# Side-chain substitutions in an antibody Fv against a FabA-like protein

How can an antibody cover a surface where oily side chains lie among charged ones? Burying nonpolar atoms is favorable, but taking water from a charge is costly unless a partner replaces it. The target here, a FabA-like domain-containing protein from Succinivibrio, presents such a mixture across its helices and N-terminal segment.

Every structure and binding effect described here is computed, not measured.

Target sequence: MIKPNFFTTSRISENKAVVDMVINPDLYYFEGHFEAQKVLPGVVQIGWAQEFSEELFNIKFEGGSTAVKFTSPILPNDRVKLTLEYLPEKKRLAFEYIITSKDNEKASSGKLVTE

Starting design: VH: EVQLVQSGAEVKKPGESLKISCKGSGYSLIPVFFGWVRQMPGKGLEWMGIIFDYNGVTRYSPSFQGQVTISADKSITTAYLQWSSLKASDTAMYYCARLGALFLKRGRLLWGQGTLVTVSS VL: DIVMTQTPLSSPVTLGQPASISCRSSQSLLDGNGNSDLSWLQQRPGQPPRLLIYEASNRASGVPDRFSGSGAGTDFTLKISRVEAEDVGVYYCMQDYGVLLTFGGGTKVEIK

Folding the sequences together gives this model.
Amino acid sequence: MIKPNFFTTSRISENKAVVDMVINPDLYYFEGHFEAQKVLPGVVQIGWAQEFSEELFNIKFEGGSTAVKFTSPILPNDRVKLTLEYLPEKKRLAFEYIITSKDNEKASSGKLVTE
Amino acid sequence: EVQLVQSGAEVKKPGESLKISCKGSGYSLIPVFFGWVRQMPGKGLEWMGIIFDYNGVTRYSPSFQGQVTISADKSITTAYLQWSSLKASDTAMYYCARLGALFLKRGRLLWGQGTLVTVSS
Amino acid sequence: DIVMTQTPLSSPVTLGQPASISCRSSQSLLDGNGNSDLSWLQQRPGQPPRLLIYEASNRASGVPDRFSGSGAGTDFTLKISRVEAEDVGVYYCMQDYGVLLTFGGGTKVEIK
């Protein structure tokens, strides 16, 4: 059981960044489940998007979300790209996860409410 | 700023059970880790164990495995530390800590005020 | 377990002078991103611990710039450039490389 320890962050602009990740099968988040049930939880995906964005853009969140969709599971050993865009005039943080190891299949997206 | 509120000081006798609590503020959809730390009188800090509040999965430091129970209730953002039978050597200050979903990558480490547990006959 | 060794055990310092605290880990704390998973905590008398430094060198929010951290891998240093009366307390290094955190033995900083 390990914590997240491999992320590569690329800042595209003042309000846009990309985080490339490898989903290690030994991550803490997979414990307590049978192998066939090991899926990265949606709340963890949202939590990572929020935590990276707080650091990258120095923003605060109000705890709400809109247009959140989970369309494909993120599994152990997947390589994923998290795209983050802060939309200050709309008070939103847009996120998108794509599975780069699966021909850029979209895994999830949504907007988080910011201050 | 203190974001975690722990239950009050306890005075107990050997052999009694005890459950102390640590409640987080600022309700969030984001899962967090809670940890418990022991500080014996005049001694340093010892990490006891950690729990992921989303699924209740715990890990204990070896010297605390089987000695205490760590649990959580995500619905009220509360973690617990529990003894089935206290010993005098359990006399200590107990702190809870909260880490984010990325552990300390953003410097998100919050502490409770501490709960003093005194076990004496 | 990752063993954390701090020196010195006690550091009496004249007010306004620098203090330096060393921490060594039994294994590398370098993660896959090239950051060292080492934090420094301050515990003032009668208070809970407070995060000062994370990832070896990043100051936590609200921490004065007289505190600085350095080092990588296995050897780390906390420096206080000018010790103030409010800096009295015990300082701990802490690793979060694994899911089971461990602390150094602590270094008592006191004014003299």

Numbering is sequential along each chain, not by an antibody scheme. Antibody residues are labelled heavy-chain or light-chain, and all others belong to the target. Each mutant is made from, and compared with, the running best, initially the starting design.

## Heavy-chain R59V

Heavy-chain R59V, in CDR-H2, is predicted to impair binding severely. The arginine rests against target M1, whereas the mutant cannot be placed on the target with confidence. Valine lacks both the reach and the charge of arginine, but without a reliable structure the cause remains open.

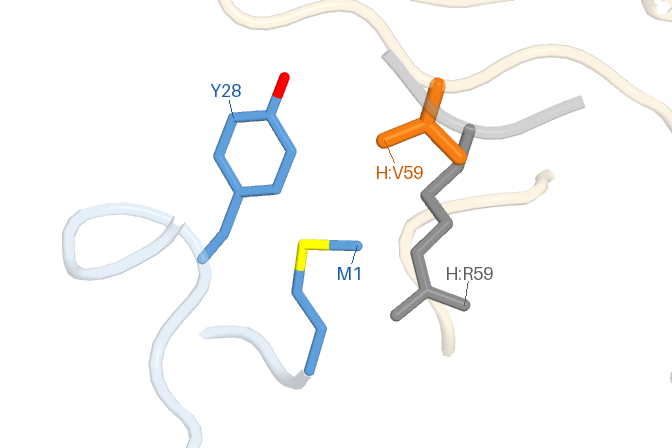
Heavy-chain R59V near target M1 and Y28, with the old side chain gray, the new one orange and target residues blue. The close-ups each come from a single predicted structure, whose polar contacts are dashed; only those that persist from model to model count as bonds in the text.

## Heavy-chain P31V and V57N

With heavy-chain P31V in CDR-H1 and V57N in CDR-H2, the mutant ranks far better. The proline lies against target V43 and V44, while its replacement only grazes these, G47 and E51. The asparagine keeps a hydrogen bond to Y28 but gives up the old valine's packing on Y28 and E31.

Nearby, heavy-chain S28 gains hydrogen bonds to Q50 and the F61 backbone. Removing proline's rigid ring may let CDR-H1 settle differently, though neither substitution is tested alone. Both enter the running best.

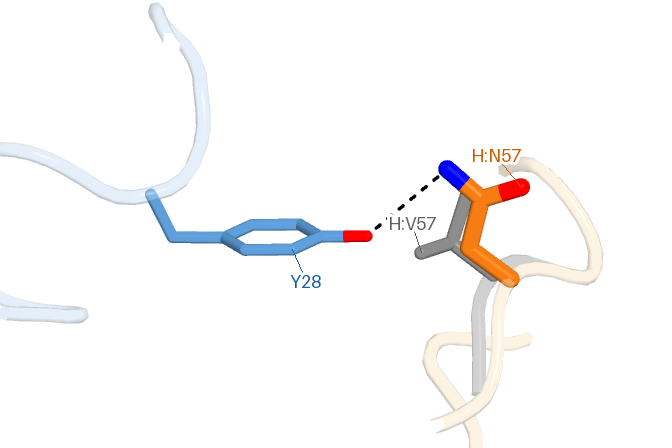
Heavy-chain V57N beside target Y28, with the old binder laid onto the new pose.

## Heavy-chain L102H

The predicted effect of heavy-chain L102H, in CDR-H3, is strongly negative. Leucine sits among target P4, W48, E51 and F52. Histidine hydrogen-bonds to E51 through its backbone and retains most of these neighbors, but loses W48. A flat, polar ring probably suits this largely hydrophobic pocket less well than a branched hydrocarbon. Leucine stays.

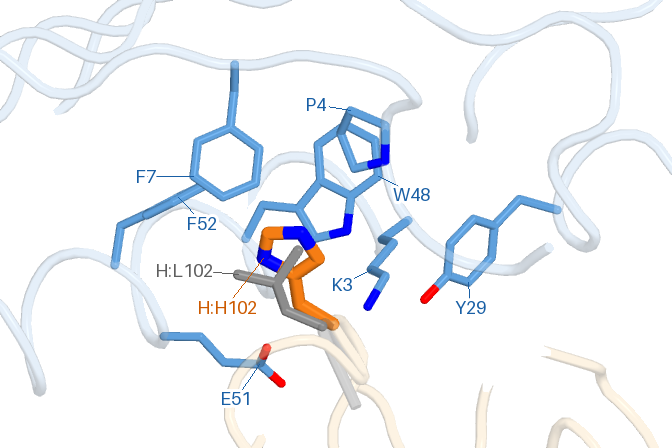
Heavy-chain L102H among target P4, W48, E51 and F52.

## Heavy-chain R108T and light-chain D31N

Combining heavy-chain R108T in CDR-H3 with light-chain D31N in CDR-L1 leaves the ranking about the same. Threonine forfeits the arginine's salt bridge to target E54. The aspartate lies against N5, whereas asparagine merely brushes K3 and N5. The salt bridge may be worth little, as is common where water competes, or new packing, such as heavy-chain L29 against E51, may compensate. Neither substitution is kept.

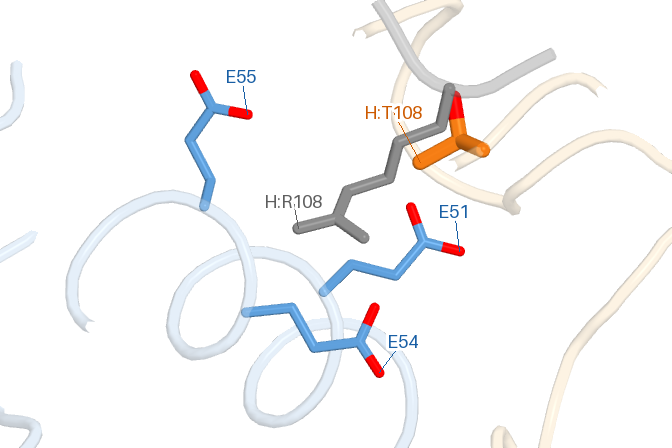
Heavy-chain R108T near target E51, E54 and E55.

## Heavy-chain N57Y and R59L

The CDR-H2 mutant carrying heavy-chain N57Y and R59L is much less likely to bind, by the model. Tyrosine lies against target Y28 and hydrogen-bonds to it through the backbone. In the running best, however, the arginine now forms a salt bridge with E31, while leucine only skims Y28. Losing that charge pair is a plausible cause, although the bulky tyrosine may contribute. Both are discarded.

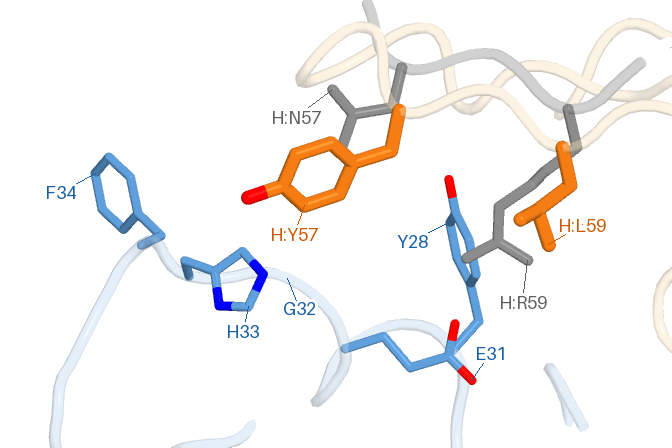
Heavy-chain N57Y and R59L with target Y28 and E31 through F34.

## Heavy-chain G107H

Heavy-chain G107H, in CDR-H3, is predicted to improve binding. Glycine has no steady contact, but histidine rests on target E51 and hydrogen-bonds to E54. Its ring can donate hydrogen bonds, which likely suits this acidic helix face. The pose also shifts, bringing heavy-chain V31 against V43 and heavy-chain F33 against Y28, so some benefit may be indirect. This mutant becomes the running best.

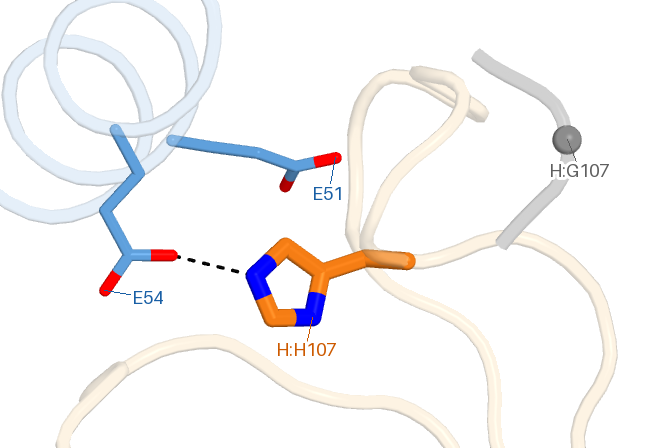
Heavy-chain G107H beside target E51 and E54, with the old binder laid onto the new pose.

## Heavy-chain Y54R, L102N and F103Y

Together, heavy-chain Y54R, L102N and F103Y are predicted to destabilize the complex greatly. In CDR-H2, arginine preserves the contact with target V43. In CDR-H3, asparagine hydrogen-bonds with E51 but abandons P4, W48 and F52, and the new tyrosine keeps K3 while exchanging I2 for F7. Loss of hydrophobic filling would agree with the heavy-chain L102H result, but the three effects cannot be separated. None is retained.

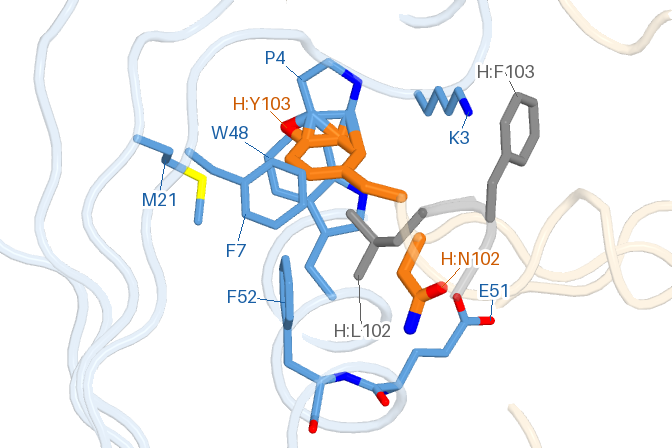
Heavy-chain L102N and F103Y amid target K3, P4, F7, W48, E51 and F52.

## Heavy-chain F52A

Heavy-chain F52A, in CDR-H2, has an essentially neutral predicted effect. Phenylalanine touches target Y28, Y29 and V44, and alanine reaches only Y28. Neighboring heavy-chain Y54 takes up Y29 and V44, which may explain why removing a whole ring costs so little. The running best is unchanged.

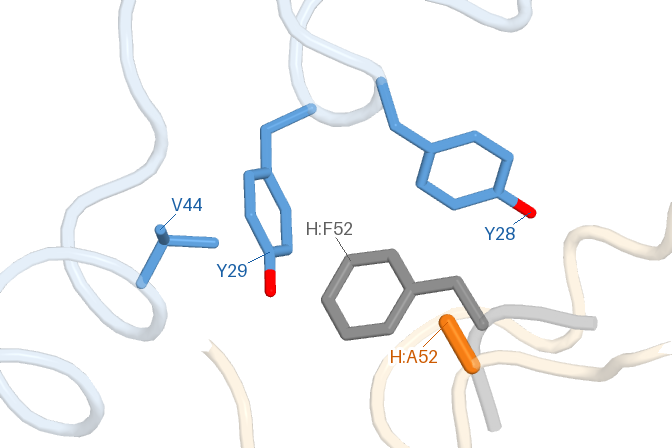
Heavy-chain F52A next to target Y28, Y29 and V44.

## Heavy-chain A101G and light-chain G32Q

The mutant with heavy-chain A101G in CDR-H3 and light-chain G32Q in CDR-L1 ranks worse. The heavy-chain position keeps its backbone hydrogen bond to target E51. The light-chain glutamine touches and hydrogen-bonds to N5, but loses glycine's backbone-to-backbone pairing with it. Either that loss or a floppier CDR-H3 could be responsible. Both are dropped.

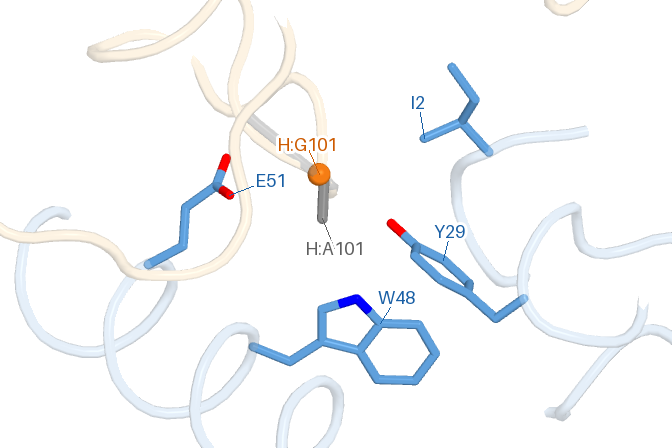
Heavy-chain A101G with target I2, Y29, W48 and E51.

## Heavy-chain Y54N, G100E and F103R

By the model, heavy-chain Y54N, G100E and F103R make the antibody far less likely to bind. Beforehand, the tyrosine contacts target V43, the glycine grazes E51, and the phenylalanine lies on I2 and K3. The mutant has no dependable pose. Glutamate near E51 and arginine near K3 could both meet repulsion, but this is conjecture. The running best stands.

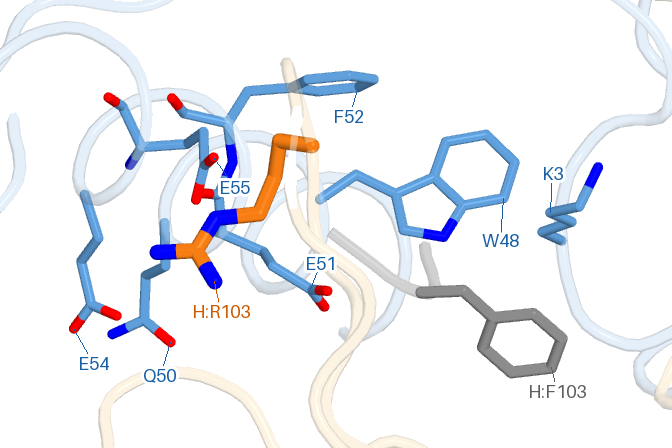
Heavy-chain F103R with target K3, W48, E51 and F52, the mutant laid onto the earlier design's pose.

## Heavy-chain F52A and L99F, and light-chain L101Y

Heavy-chain F52A and L99F, joined by light-chain L101Y, are predicted to stabilize the complex. In CDR-H3, phenylalanine presses against target I2, which leucine scarcely reaches. In CDR-L3, tyrosine lightly touches I2 from a position that previously has no steady contact. The alanine again leaves Y29 and V44 to heavy-chain Y54.

Because heavy-chain F52A alone is neutral, the gain plausibly comes from the larger rings around I2, perhaps in concert with the alanine. All three join the running best.

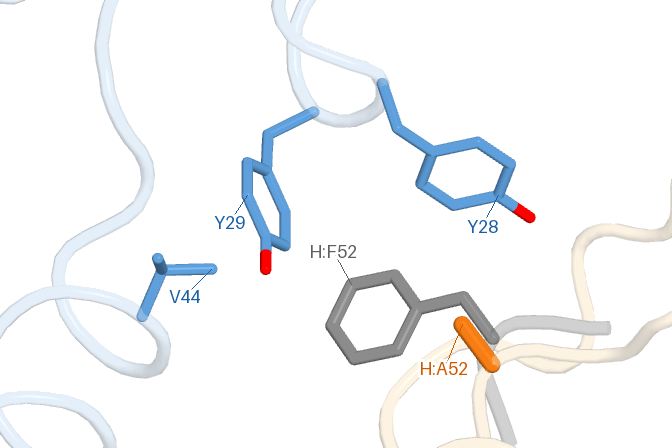
Heavy-chain F52A alongside target Y28, Y29 and V44.

## Heavy-chain R59K and L102Y

For heavy-chain R59K with L102Y, the predicted effect is large and negative. Lysine maintains the salt bridge to target E31 and adds contact with Y28. Tyrosine touches P4 and F7 but loses leucine's packing on W48, E51 and F52. The ring may be too large for the pocket, though a cost from lysine cannot be excluded. Neither is carried forward.

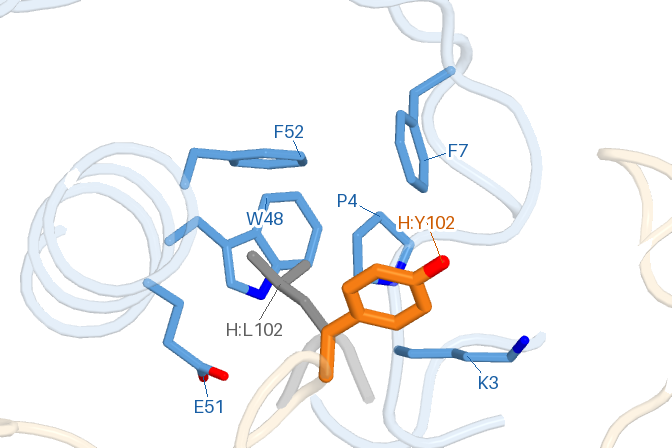
Heavy-chain L102Y with target P4, F7, W48, E51 and F52.

## Heavy-chain L29I, Y54L and G100A

Heavy-chain L29I, Y54L and G100A give a mutant that ranks far worse. In CDR-H1, leucine spans target Q50, E51 and E54, while isoleucine meets only E51. Replacing the CDR-H2 tyrosine keeps V43 but surrenders Y29 and V44. Alanine, like glycine, just grazes E51. Thinner packing is a likely cause, especially as heavy-chain A52 has no ring to cover for the tyrosine. All three are set aside.

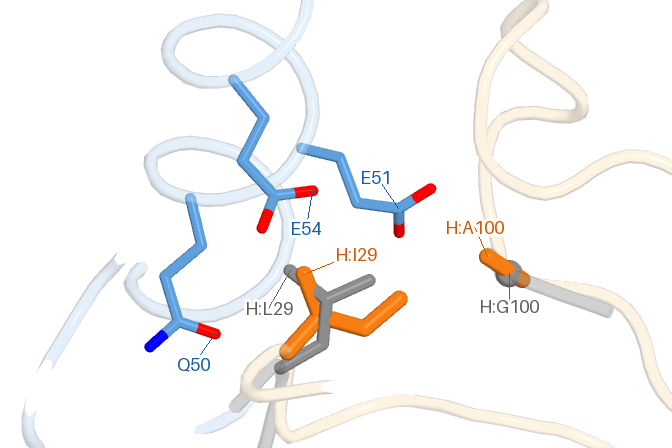
Heavy-chain L29I and G100A near target Q50, E51 and E54.

## Light-chain V99T

Light-chain V99T, in CDR-L3, is predicted to leave binding about unchanged. Valine lies against target M1 and Y28, whereas the similarly shaped threonine hydrogen-bonds to the M1 backbone. The exchange appears roughly even, and valine remains.

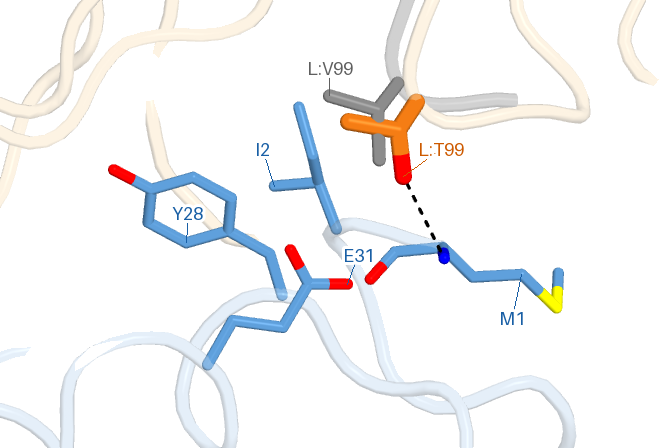
Light-chain V99T with target M1, I2, Y28 and E31.

## Heavy-chain R106K

Heavy-chain R106K, in CDR-H3, ranks about level with the running best. Lysine preserves the hydrogen bonds with target E54, E55 and N58, while losing packing against E55 and N58. Either long, positive side chain seems adequate on this acidic stretch. Arginine is retained.

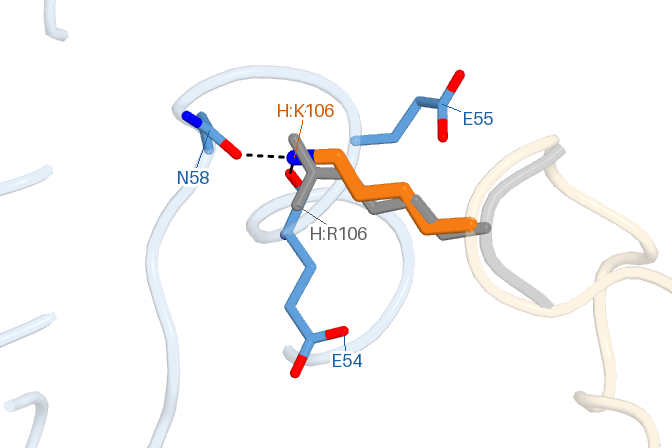
Heavy-chain R106K beside target E54, E55 and N58.

## The resulting design

The overall best carries heavy-chain P31V, F52A, V57N, L99F and G107H, with light-chain L101Y. It ranks far better than the start, and its interface is predicted with confidence.

Final design: VH: EVQLVQSGAEVKKPGESLKISCKGSGYSLIVVFFGWVRQMPGKGLEWMGIIADYNGNTRYSPSFQGQVTISADKSITTAYLQWSSLKASDTAMYYCARFGALFLKRHRLLWGQGTLVTVSS VL: DIVMTQTPLSSPVTLGQPASISCRSSQSLLDGNGNSDLSWLQQRPGQPPRLLIYEASNRASGVPDRFSGSGAGTDFTLKISRVEAEDVGVYYCMQDYGVLYTFGGGTKVEIK

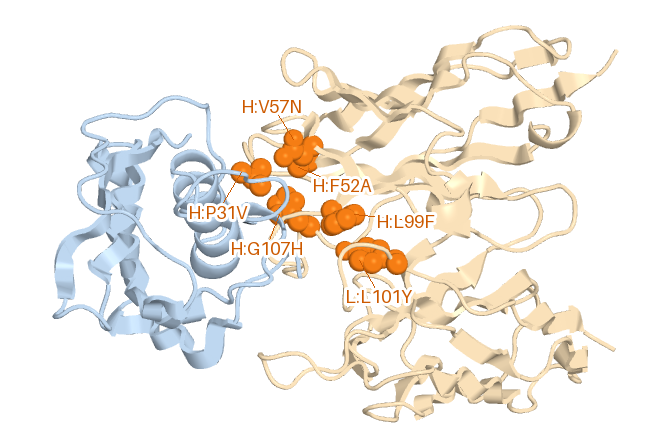
The final complex, with the target pale blue, the binder pale orange and side chains that differ from the start as orange spheres.

## What the predictions favor

At the target pocket formed by P4, W48 and F52, the predictions favor the aliphatic heavy-chain L102. Histidine fares badly there, as do combinations containing asparagine or tyrosine. Along the acidic helix they favor hydrogen-bond donors, notably heavy-chain H107 at E54 and the CDR-H3 backbone at E51.

Opposite E31, the preferred residue is the long, positive heavy-chain R59. Evidence from combined substitutions also supports aromatic rings at heavy-chain 54, over Y29, V43 and V44, and at heavy-chain 99 and light-chain 101, near I2. Heavy-chain V31 and N57 are favored as a pair. Heavy-chain 52 and 106 and light-chain 99 tolerate the substitutions tried.

The predictions argue against polar or oversized residues in the leucine pocket and against shorter, uncharged residues at heavy-chain 59. More tentatively, they discourage removing the ring of heavy-chain Y54 or placing like charges beside target E51 and K3.